# Engineering an antibody Fv against a DUF35 protein

The target is a DUF35 domain-containing protein from Natrialbaceae.

Target sequence (residues cited without a prefix): MQPWFVDFAEGIDDGDPIYLACAECGSTALPPRTVCPECGTRTLEERSLAETATVTASTTIFSSIPEFADETPYTVVIAAFDEGVQLTGQLRGADEVDRGESVTVNVEERGDDEWLITFSPTD

Starting Fv (heavy chain H: and light chain L:, each numbered sequentially): VH: QVQLVESGGGVVRPGRSLRLSCAASGFVLEFYDMNWVRQAPGKGLEWVAYISDDGDDKYYRDSVKGRFTISRDDSKNTLYLQMNSLRTEDTAVYYCARVQVLFFSSLDTPRYLDVWGLGTTVTVSS VL: DIVMTQSPLSLSVTPGEPASISCRSSQSDGASLSSQFADWYLQKPGHSPQLLIYLTLLRASGVPDRFSGSGSGTEYTLKISRVEAEDVGVYYCMQSDDSSSTFGQGTKLEIK

The predicted pose of the binder on its target:
């Protein structure tokens, strides 16, 4: 488990998640980096991630490994933020979502410094 | 533009050594885990080796463990595979591949191979 | 070690018709979260492999929407809604755990 992910997840929980963006090419650096992973420049800026994103893909998992067996069926959602960040999480508050729907990002604490990214319908 | 180009393949007799290089361009190698994958003539893909972005973790398929060494030189943006004690069954096209992750939870992070090299051919013949 | 078993190993499809390829993971005890997902790669004749589907369900950049992935736990499926001539090649599923990666045997897709 990486310390940056814990900080990022806690930022989501507090409503102010921080990510890095390259001032030169616009690429996001998540995990945080000292140089842009695309162009190699050192001009990275901290930015706050929005609370809402747009669904780009989803699927439902009906049978899973032991760690998630009690949670099946669950839906995995990929969502894209206007800032260019893309995240994966479990769906909450609905059984399914369609591509193009608006979702709100959240996290669930699963144990000491163990976090899970979640998405829920904005409405 | 993101690209991986392998070199160092050739024809060698069994028991000899070769060193493969994988030159990365269009991205900073330092921030990525990397794989070597091979494909014997007429056969499927076979994972060979993995190295973490910081170089602290290396894993090998059992049939090459002790003979092959994966390494990286991030200052040269280059991945390496040192292949010692080569055998005829090591004959294959060798690809390097960039590992990508998409965050899901702190429990684990799924990995996939988003960029593949062009391949370099190793022929080990007796 | 994970074993990935593909079915079928060979597929001959009339252009415009659908195709479906399945992959089953042997799944070891104590498997990581990453081992509940699989990826799909296409190797066109004479080319390097390319990523098609990652995390079981997501299309890689530039992959047409006629390709889709699905699955759960140990069973994974790649579907092509309408096969085109450019889809010819060998399809591989792959799964990783914390110390290794395993490809399926490959499924050769041909146009009839």
């Amino acid at each position: 488990m990486q310390p940056w992910f814990v900080d990022f997840a806690e930022g989501i929980d507090d409503g102010d998640p921080i990510y890095l963006a390259c001032a030169e090419c616009g690429s996001t650096a998540l995990p945080p980096r000292t140089v842009c992973p695309e162009c190699g420049t050192r001009t990275l800026e901290e930015r706050s991630l929005a609370e809402t994103a747009t669904v780009t893909a989803s699927t439902t998992i009906f049978s899973s490994i032991p760690e998630f067996a009690d949670e099946t069926p669950y839906t995995v959602v990929i969502a894209a933020f206007d800032e260019g960040v893309q995240l994966t999480g479990q769906l909450r508050g609905a059984d399914e979502v369609d591509r193009g729907e608006s979702v709100t990002v959240n996290v669930e604490e699963r144990g000491d410094d163990e976090w899970l990214i979640t998405f829920s319908p904005t409405d | 533009q993101v690209q991986l180009v392998e070199s160092g393949g050739g024809v060698v007799r069994p028991g000899r050594s070769l060193r493969l290089s994988c030159a990365a361009s269009g991205f900073v190698l330092e921030f990525y885990d990397m794989n070597w994958v091979r494909q014997a003539p007429g056969k499927g893909l076979e994972w060979v080796a993995y190295i973490s972005d910081d170089g602290d973790d290396k894993y090998y398929r059992d049939s090459v463990k002790g003979r092959f060494t994966i390494s990286r030189d991030d200052s040269k943006n280059t991945l390496y595979l040192q292949m010692n004690s080569l055998r005829t069954e090591d004959t294959a096209v060798y690809y390097c591949a960039r590992v990508q992750v998409l965050f899901f939870s702190s429990l684990d992070t799924p990995r996939y191979l988003d960029v593949w090299g062009l391949g370099t051919t190793v022929t080990v013949s007796s | 070690d994970i074993v990935m078993t593909q079915s079928p190993l060979s597929l001959s499809v009339t252009p415009g018709e659908p195709a479906s390829i399945s992959c089953r993971s042997s799944q070891s005890d104590g498997a990581s979260l990453s081992s509940q997902f699989a990826d799909w790669y296409l190797q066109k004749p004479g080319h390097s492999p390319q990523l098609l589907i990652y995390l079981t369900l997501l299309r890689a950049s530039g992959v047409p929407d006629r390709f889709s992935g699905s699955g759960s736990g140990t069973e994974y499926t790649l579907k092509i809604s309408r096969v085109e001539a450019e889809d010819v090649g060998v399809y591989y599923c792959m799964q990783s755990d914390d110390s290794s990666s395993t490809f399926g045997q490959g499924t050769k897709l041909e146009i009839k």

All structures and outcomes here are computed predictions, untested by experiment.

## Trial 1: H:F103Y

With H:F103Y applied, predicted binding is maintained. In CDR-H3, H:Phe103 rests against Trp4 and Pro31 and shares a backbone hydrogen bond with Thr88. Tyrosine keeps the packing and reaches Phe5 but loses that bond, perhaps an even trade. The starting design remains the baseline.

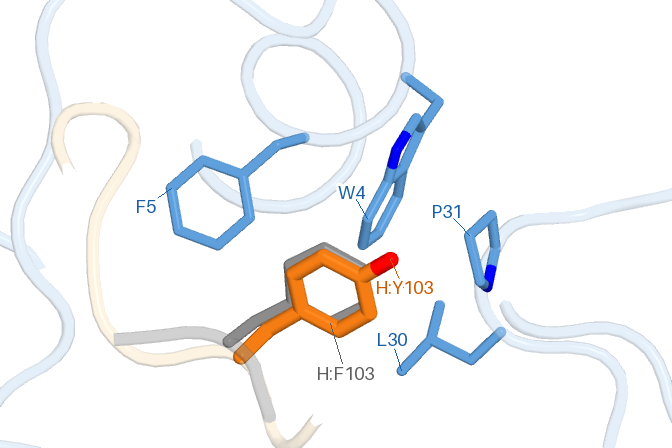
H:F103Y beside Trp4, Phe5 and Pro31, with the old side chain gray, the new one orange and target residues blue. The close-ups each come from a single predicted structure, whose polar contacts are dashed; the discussion ignores those that don't recur across predictions.

## Trial 2: H:F103Y/H:P110L

After H:F103Y/H:P110L, the Fv is expected to bind more tightly. H:Tyr103 makes the same trade and also meets Gln2. Since tyrosine alone is neutral, the gain points to H:P110L, at least in this pairing. Neither residue at H:110 touches the target steadily, so removing the rigid proline may help by letting CDR-H3 settle differently. Both swaps enter the baseline.

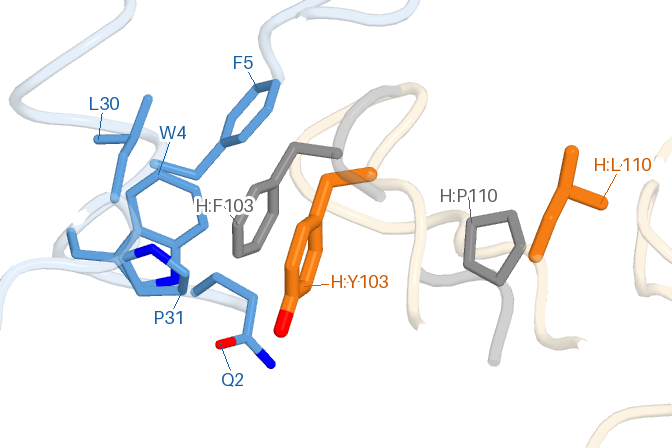
H:F103Y/H:P110L with Gln2, Trp4, Phe5 and Pro31.

## Trial 3: H:L102I/H:S106V

Modelled binding deteriorates after H:L102I/H:S106V. H:Ile102 sits against Thr88, which leucine only grazes. H:Val106 stays on Phe5 but loses serine's hydrogen bonds to the backbone of Asp113 and Trp115. The missing hydroxyl is a possible cost, although the two swaps cannot be separated. Neither is kept.

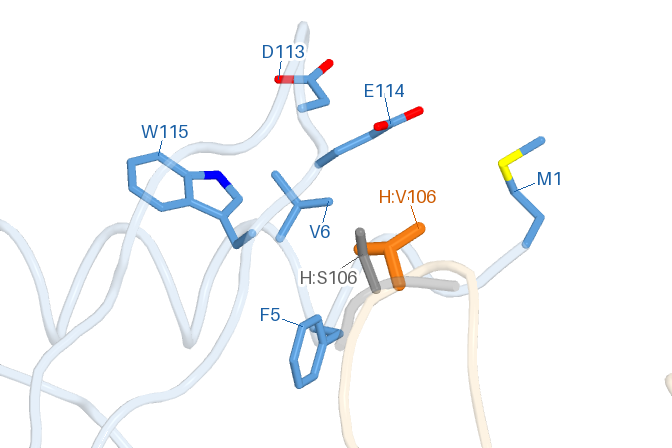
H:S106V near Phe5, Asp113 and Trp115.

## Trial 4: H:S106M/L:Q36L/L:L58I

Introducing H:S106M/L:Q36L/L:L58I gives no clear shift in predicted binding. H:Met106 exchanges serine's hydrogen bonds and Phe5 contact for nonpolar packing with Met1 and Val6. L:Leu36 only brushes Ile61, where glutamine packs, while L:Ile58 preserves contact with Ala57 and Ile78. The serine's bonds thus appear replaceable, perhaps when new packing compensates. The baseline stands.

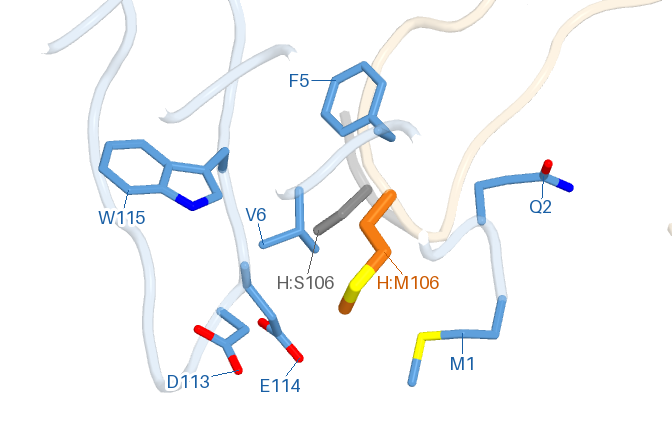
H:S106M among Met1, Phe5, Val6 and Trp115.

## Trial 5: H:Y103K/H:F104H/L:S28M

For H:Y103K/H:F104H/L:S28M, the computed effect on binding is unfavorable. H:Lys103 retains Trp4 and Phe5 and gains a backbone hydrogen bond to Thr88, but leaves Gln2 and Pro31. H:His104 gives up Val76 while reaching Gly89 and the Ile117 backbone. L:Met28 has no steady contact, and the Fv shifts on the target. The largely nonpolar surface under CDR-H3 may suit the original rings better than lysine and histidine. All three swaps are dropped.

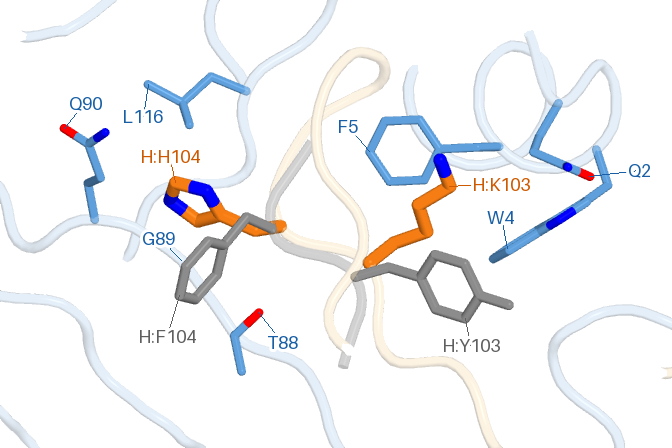
H:Y103K/H:F104H with Trp4, Phe5, Thr88 and Gly89.

## Trial 6: H:L102F

With H:L102F applied, predicted binding is reduced. Leucine lightly touches Ile78, Gln86 and Thr88, whereas phenylalanine lies along Gln86, Leu87 and Thr88. Further contacts form elsewhere, but L:Phe37 loses Thr59. The contacts do not readily explain the decline, though the ring may be too bulky here. Leucine stays.

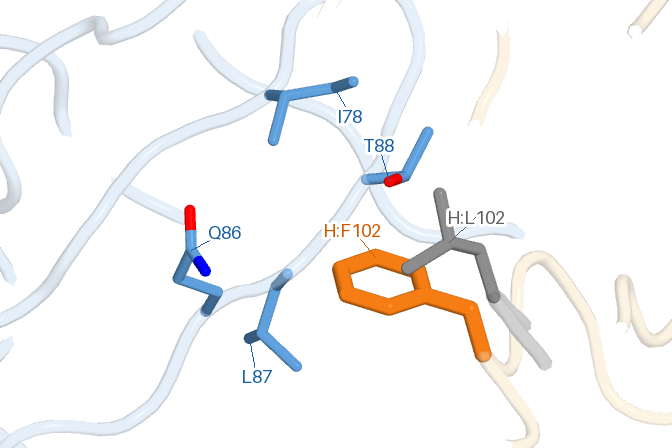
H:L102F beside Ile78, Gln86, Leu87 and Thr88.

## Trial 7: H:Y103F/L:D29P

After H:Y103F/L:D29P, the Fv is expected to bind much as before. Both rings at H:103 contact Gln2, Trp4, Phe5 and Pro31, suggesting that the hydroxyl adds little. In CDR-L1, L:29 only skims the target as either aspartate or proline. The baseline is unchanged.

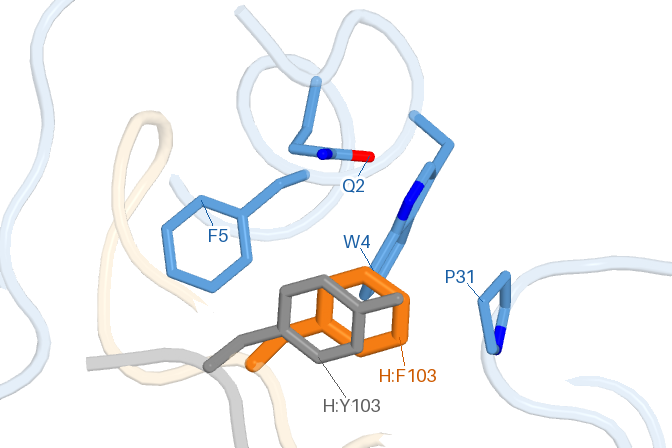
H:Y103F with Gln2, Trp4, Phe5 and Pro31.

## Trial 8: H:F31L/L:G30L/L:Y54F

Modelled binding remains comparable after H:F31L/L:G30L/L:Y54F. In CDR-H1, H:Phe31 covers Arg33, Val35, Cys36 and Pro37, and its backbone hydrogen-bonds to Arg33. The smaller leucine holds only Pro37. L:30 and framework position L:54 make glancing contacts before and after. A new hydrogen bond from L:Gln36 to Ser63 may offset some of the loss. None of the swaps is retained.

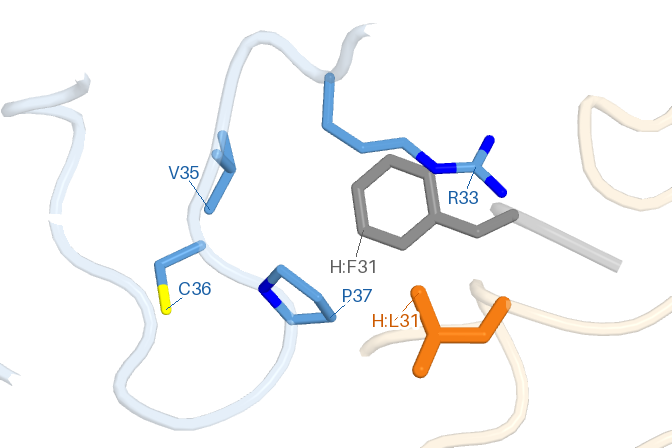
H:F31L beside Arg33, Val35, Cys36 and Pro37.

## Trial 9: L:L57Q

Introducing L:L57Q gives a large improvement in predicted binding. In CDR-L2, leucine simply leans on Thr59. Glutamine keeps that contact and hydrogen-bonds to both Thr59 and the Thr60 backbone, so its amide probably satisfies polar groups on this strand. L:Gln36 also gains a bond to Ser63, while L:Leu55 and L:Leu58 leave Ile78. The swap joins the baseline.

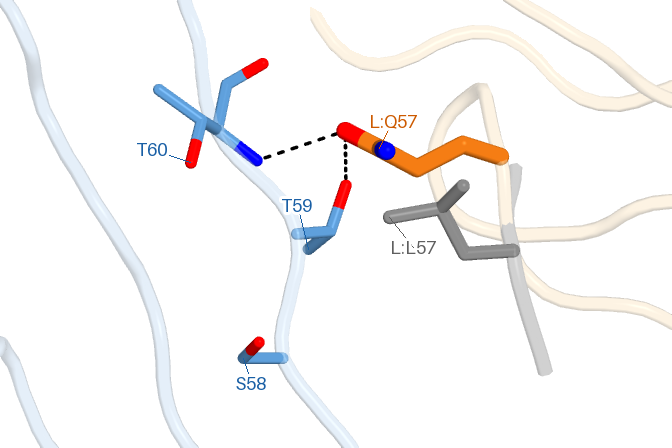
L:L57Q alongside Ser58, Thr59 and Thr60.

## Trial 10: H:F31Y/H:S105R/L:D29P

For H:F31Y/H:S105R/L:D29P, the computed effect on binding is neutral. H:Tyr31 keeps Arg33 and Pro37, trading Val35 and Cys36 for Ala29 and a hydrogen bond to the Leu30 backbone. H:Arg105 touches Leu116 as serine does, but brings positive charge near the target's Arg110. L:Pro29 gains contact with Ile65. Gains and costs may cancel, and the baseline stands.

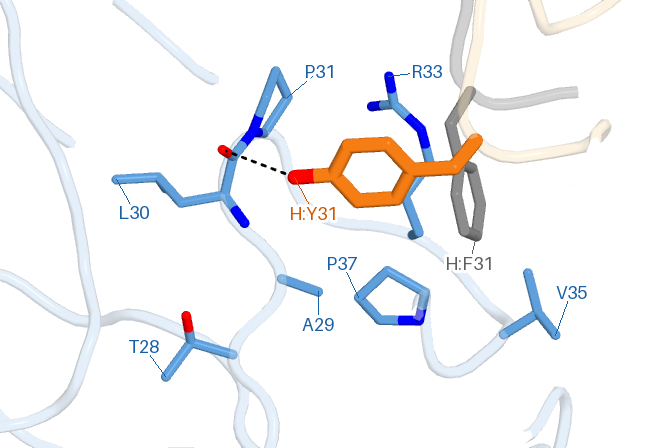
H:F31Y with Ala29, Leu30, Arg33 and Pro37.

## Trial 11: H:S105V/H:T109D/L:L55S

With H:S105V/H:T109D/L:L55S applied, predicted binding is sharply reduced. H:Val105 leaves Leu116 for Met1 and Phe5, and H:Asp109 loses threonine's faint touch on Gln2. L:Ser55 gives up leucine's packing and backbone hydrogen bond with Thr59. The Fv moves, and H:Phe104 loses its backbone pairing with Ile117. Disturbing CDR-H3 and CDR-L2 together may explain the drop, but no single swap can be blamed. All are discarded.

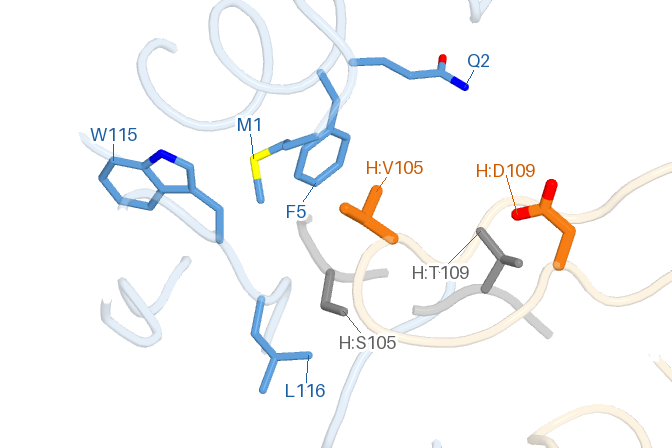
H:S105V/H:T109D with Met1, Gln2, Phe5 and Leu116.

## Trial 12: H:D108S/L:A31K/L:Q57L

After H:D108S/L:A31K/L:Q57L, the Fv is expected to bind more tightly. H:Asp108 has no steady contact, whereas H:Ser108 hydrogen-bonds to Glu67, an acid that plausibly prefers a hydroxyl neighbor to another carboxylate. L:Lys31 only grazes Ile65 and Pro66. Restoring L:Leu57 exchanges glutamine's contacts for packing with Ala57. The Fv also repositions, pairing the backbones of H:Val28 with Pro37 and H:Tyr103 with Thr88, which may compensate for losing the glutamine. The three swaps enter the baseline together, their separate contributions unknown.

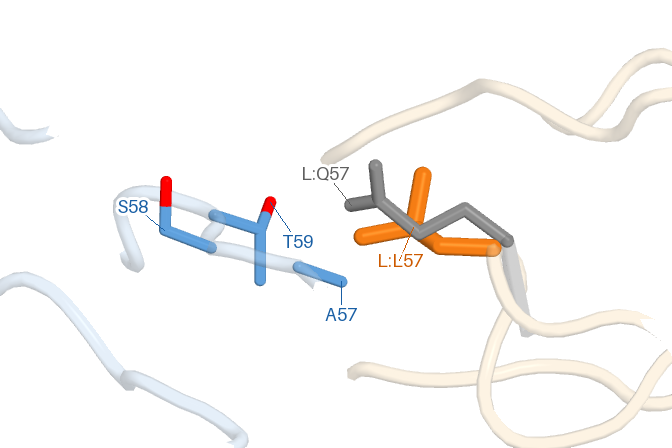
L:Q57L near Ala57, Ser58 and Thr59, with the old binder superimposed on the new pose.

## Trial 13: H:F31R/L:R59K

Modelled binding deteriorates greatly after H:F31R/L:R59K. H:Arg31 still lies on Arg33, Val35 and Pro37 and hydrogen-bonds to the Pro31 backbone, but it places a positive charge beside Arg33. L:Lys59 has no steady contact, whereas arginine there sits near Arg99. H:Tyr103 loses its bonds to Thr88. Repulsion at H:31 is a reasonable inference, since variants with uncharged leucine or tyrosine are tolerated, but the swap is not tested alone. Neither swap is kept.

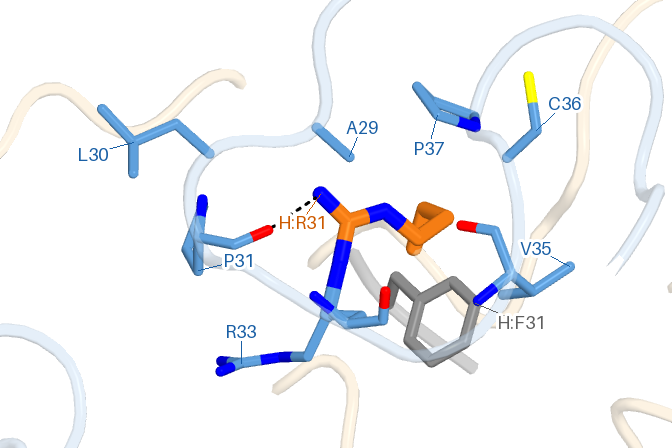
H:F31R among Pro31, Arg33, Val35 and Pro37.

## Trial 14: L:L58Y

Introducing L:L58Y gives a steep decline in predicted binding. Leucine nestles against Thr56, Ala57 and Ile78, while tyrosine finds no lasting contact. H:Leu102 and H:Tyr103 also lose their hold on Thr88. The larger, rigid ring probably fits this patch poorly and unsettles CDR-H3 as well. The baseline keeps leucine.

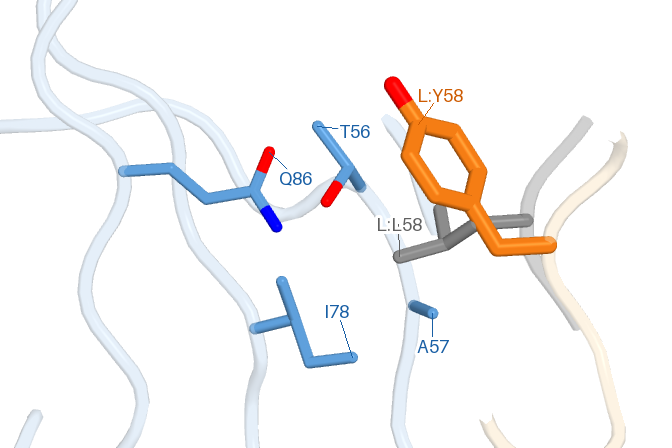
L:L58Y with Thr56, Ala57, Ile78 and Gln86.

## The final design and what the target favors

The best design comes from trial 12 and is predicted to bind far better than the start, from which it differs by H:F103Y/H:D108S/H:P110L/L:A31K.

Final Fv: VH: QVQLVESGGGVVRPGRSLRLSCAASGFVLEFYDMNWVRQAPGKGLEWVAYISDDGDDKYYRDSVKGRFTISRDDSKNTLYLQMNSLRTEDTAVYYCARVQVLYFSSLSTLRYLDVWGLGTTVTVSS VL: DIVMTQSPLSLSVTPGEPASISCRSSQSDGKSLSSQFADWYLQKPGHSPQLLIYLTLLRASGVPDRFSGSGSGTEYTLKISRVEAEDVGVYYCMQSDDSSSTFGQGTKLEIK

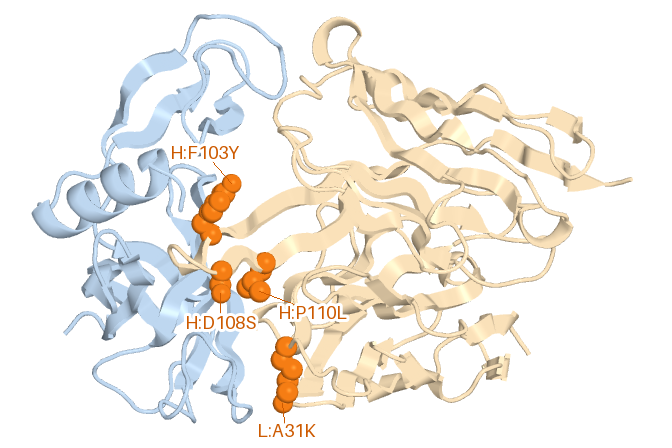
The final complex, with the target pale blue, the binder pale orange and side chains that differ from the start as orange spheres.

The predictions favor an interface centered on CDR-H3, with tyrosine or phenylalanine at H:103 against Trp4, Phe5 and Pro31, and H:Phe104 against Val76, Thr88 and Leu116. The loop's backbone pairs with Thr88, Trp115 and Ile117. Leucine is preferred at H:102 and H:110, while serines at H:105, H:106 and H:108 supply hydrogen bonds to Glu67 or the Trp115 backbone.

Around this core, they favor an uncharged, hydrophobic or aromatic side chain at H:31 near Arg33 and Pro37, and aliphatic ones at L:55 and L:58 against Ile78. The choice at L:57 appears to depend on context: glutamine is strongly favored as a single swap, reaching Thr59 and Thr60, yet the best design places leucine on Ala57.

The predictions argue most directly against phenylalanine at H:102 and tyrosine at L:58. On the weaker evidence of combined swaps, they also discourage positive charge at H:31, lysine and histidine at H:103 and H:104, valine at H:105 or H:106, and serine at L:55.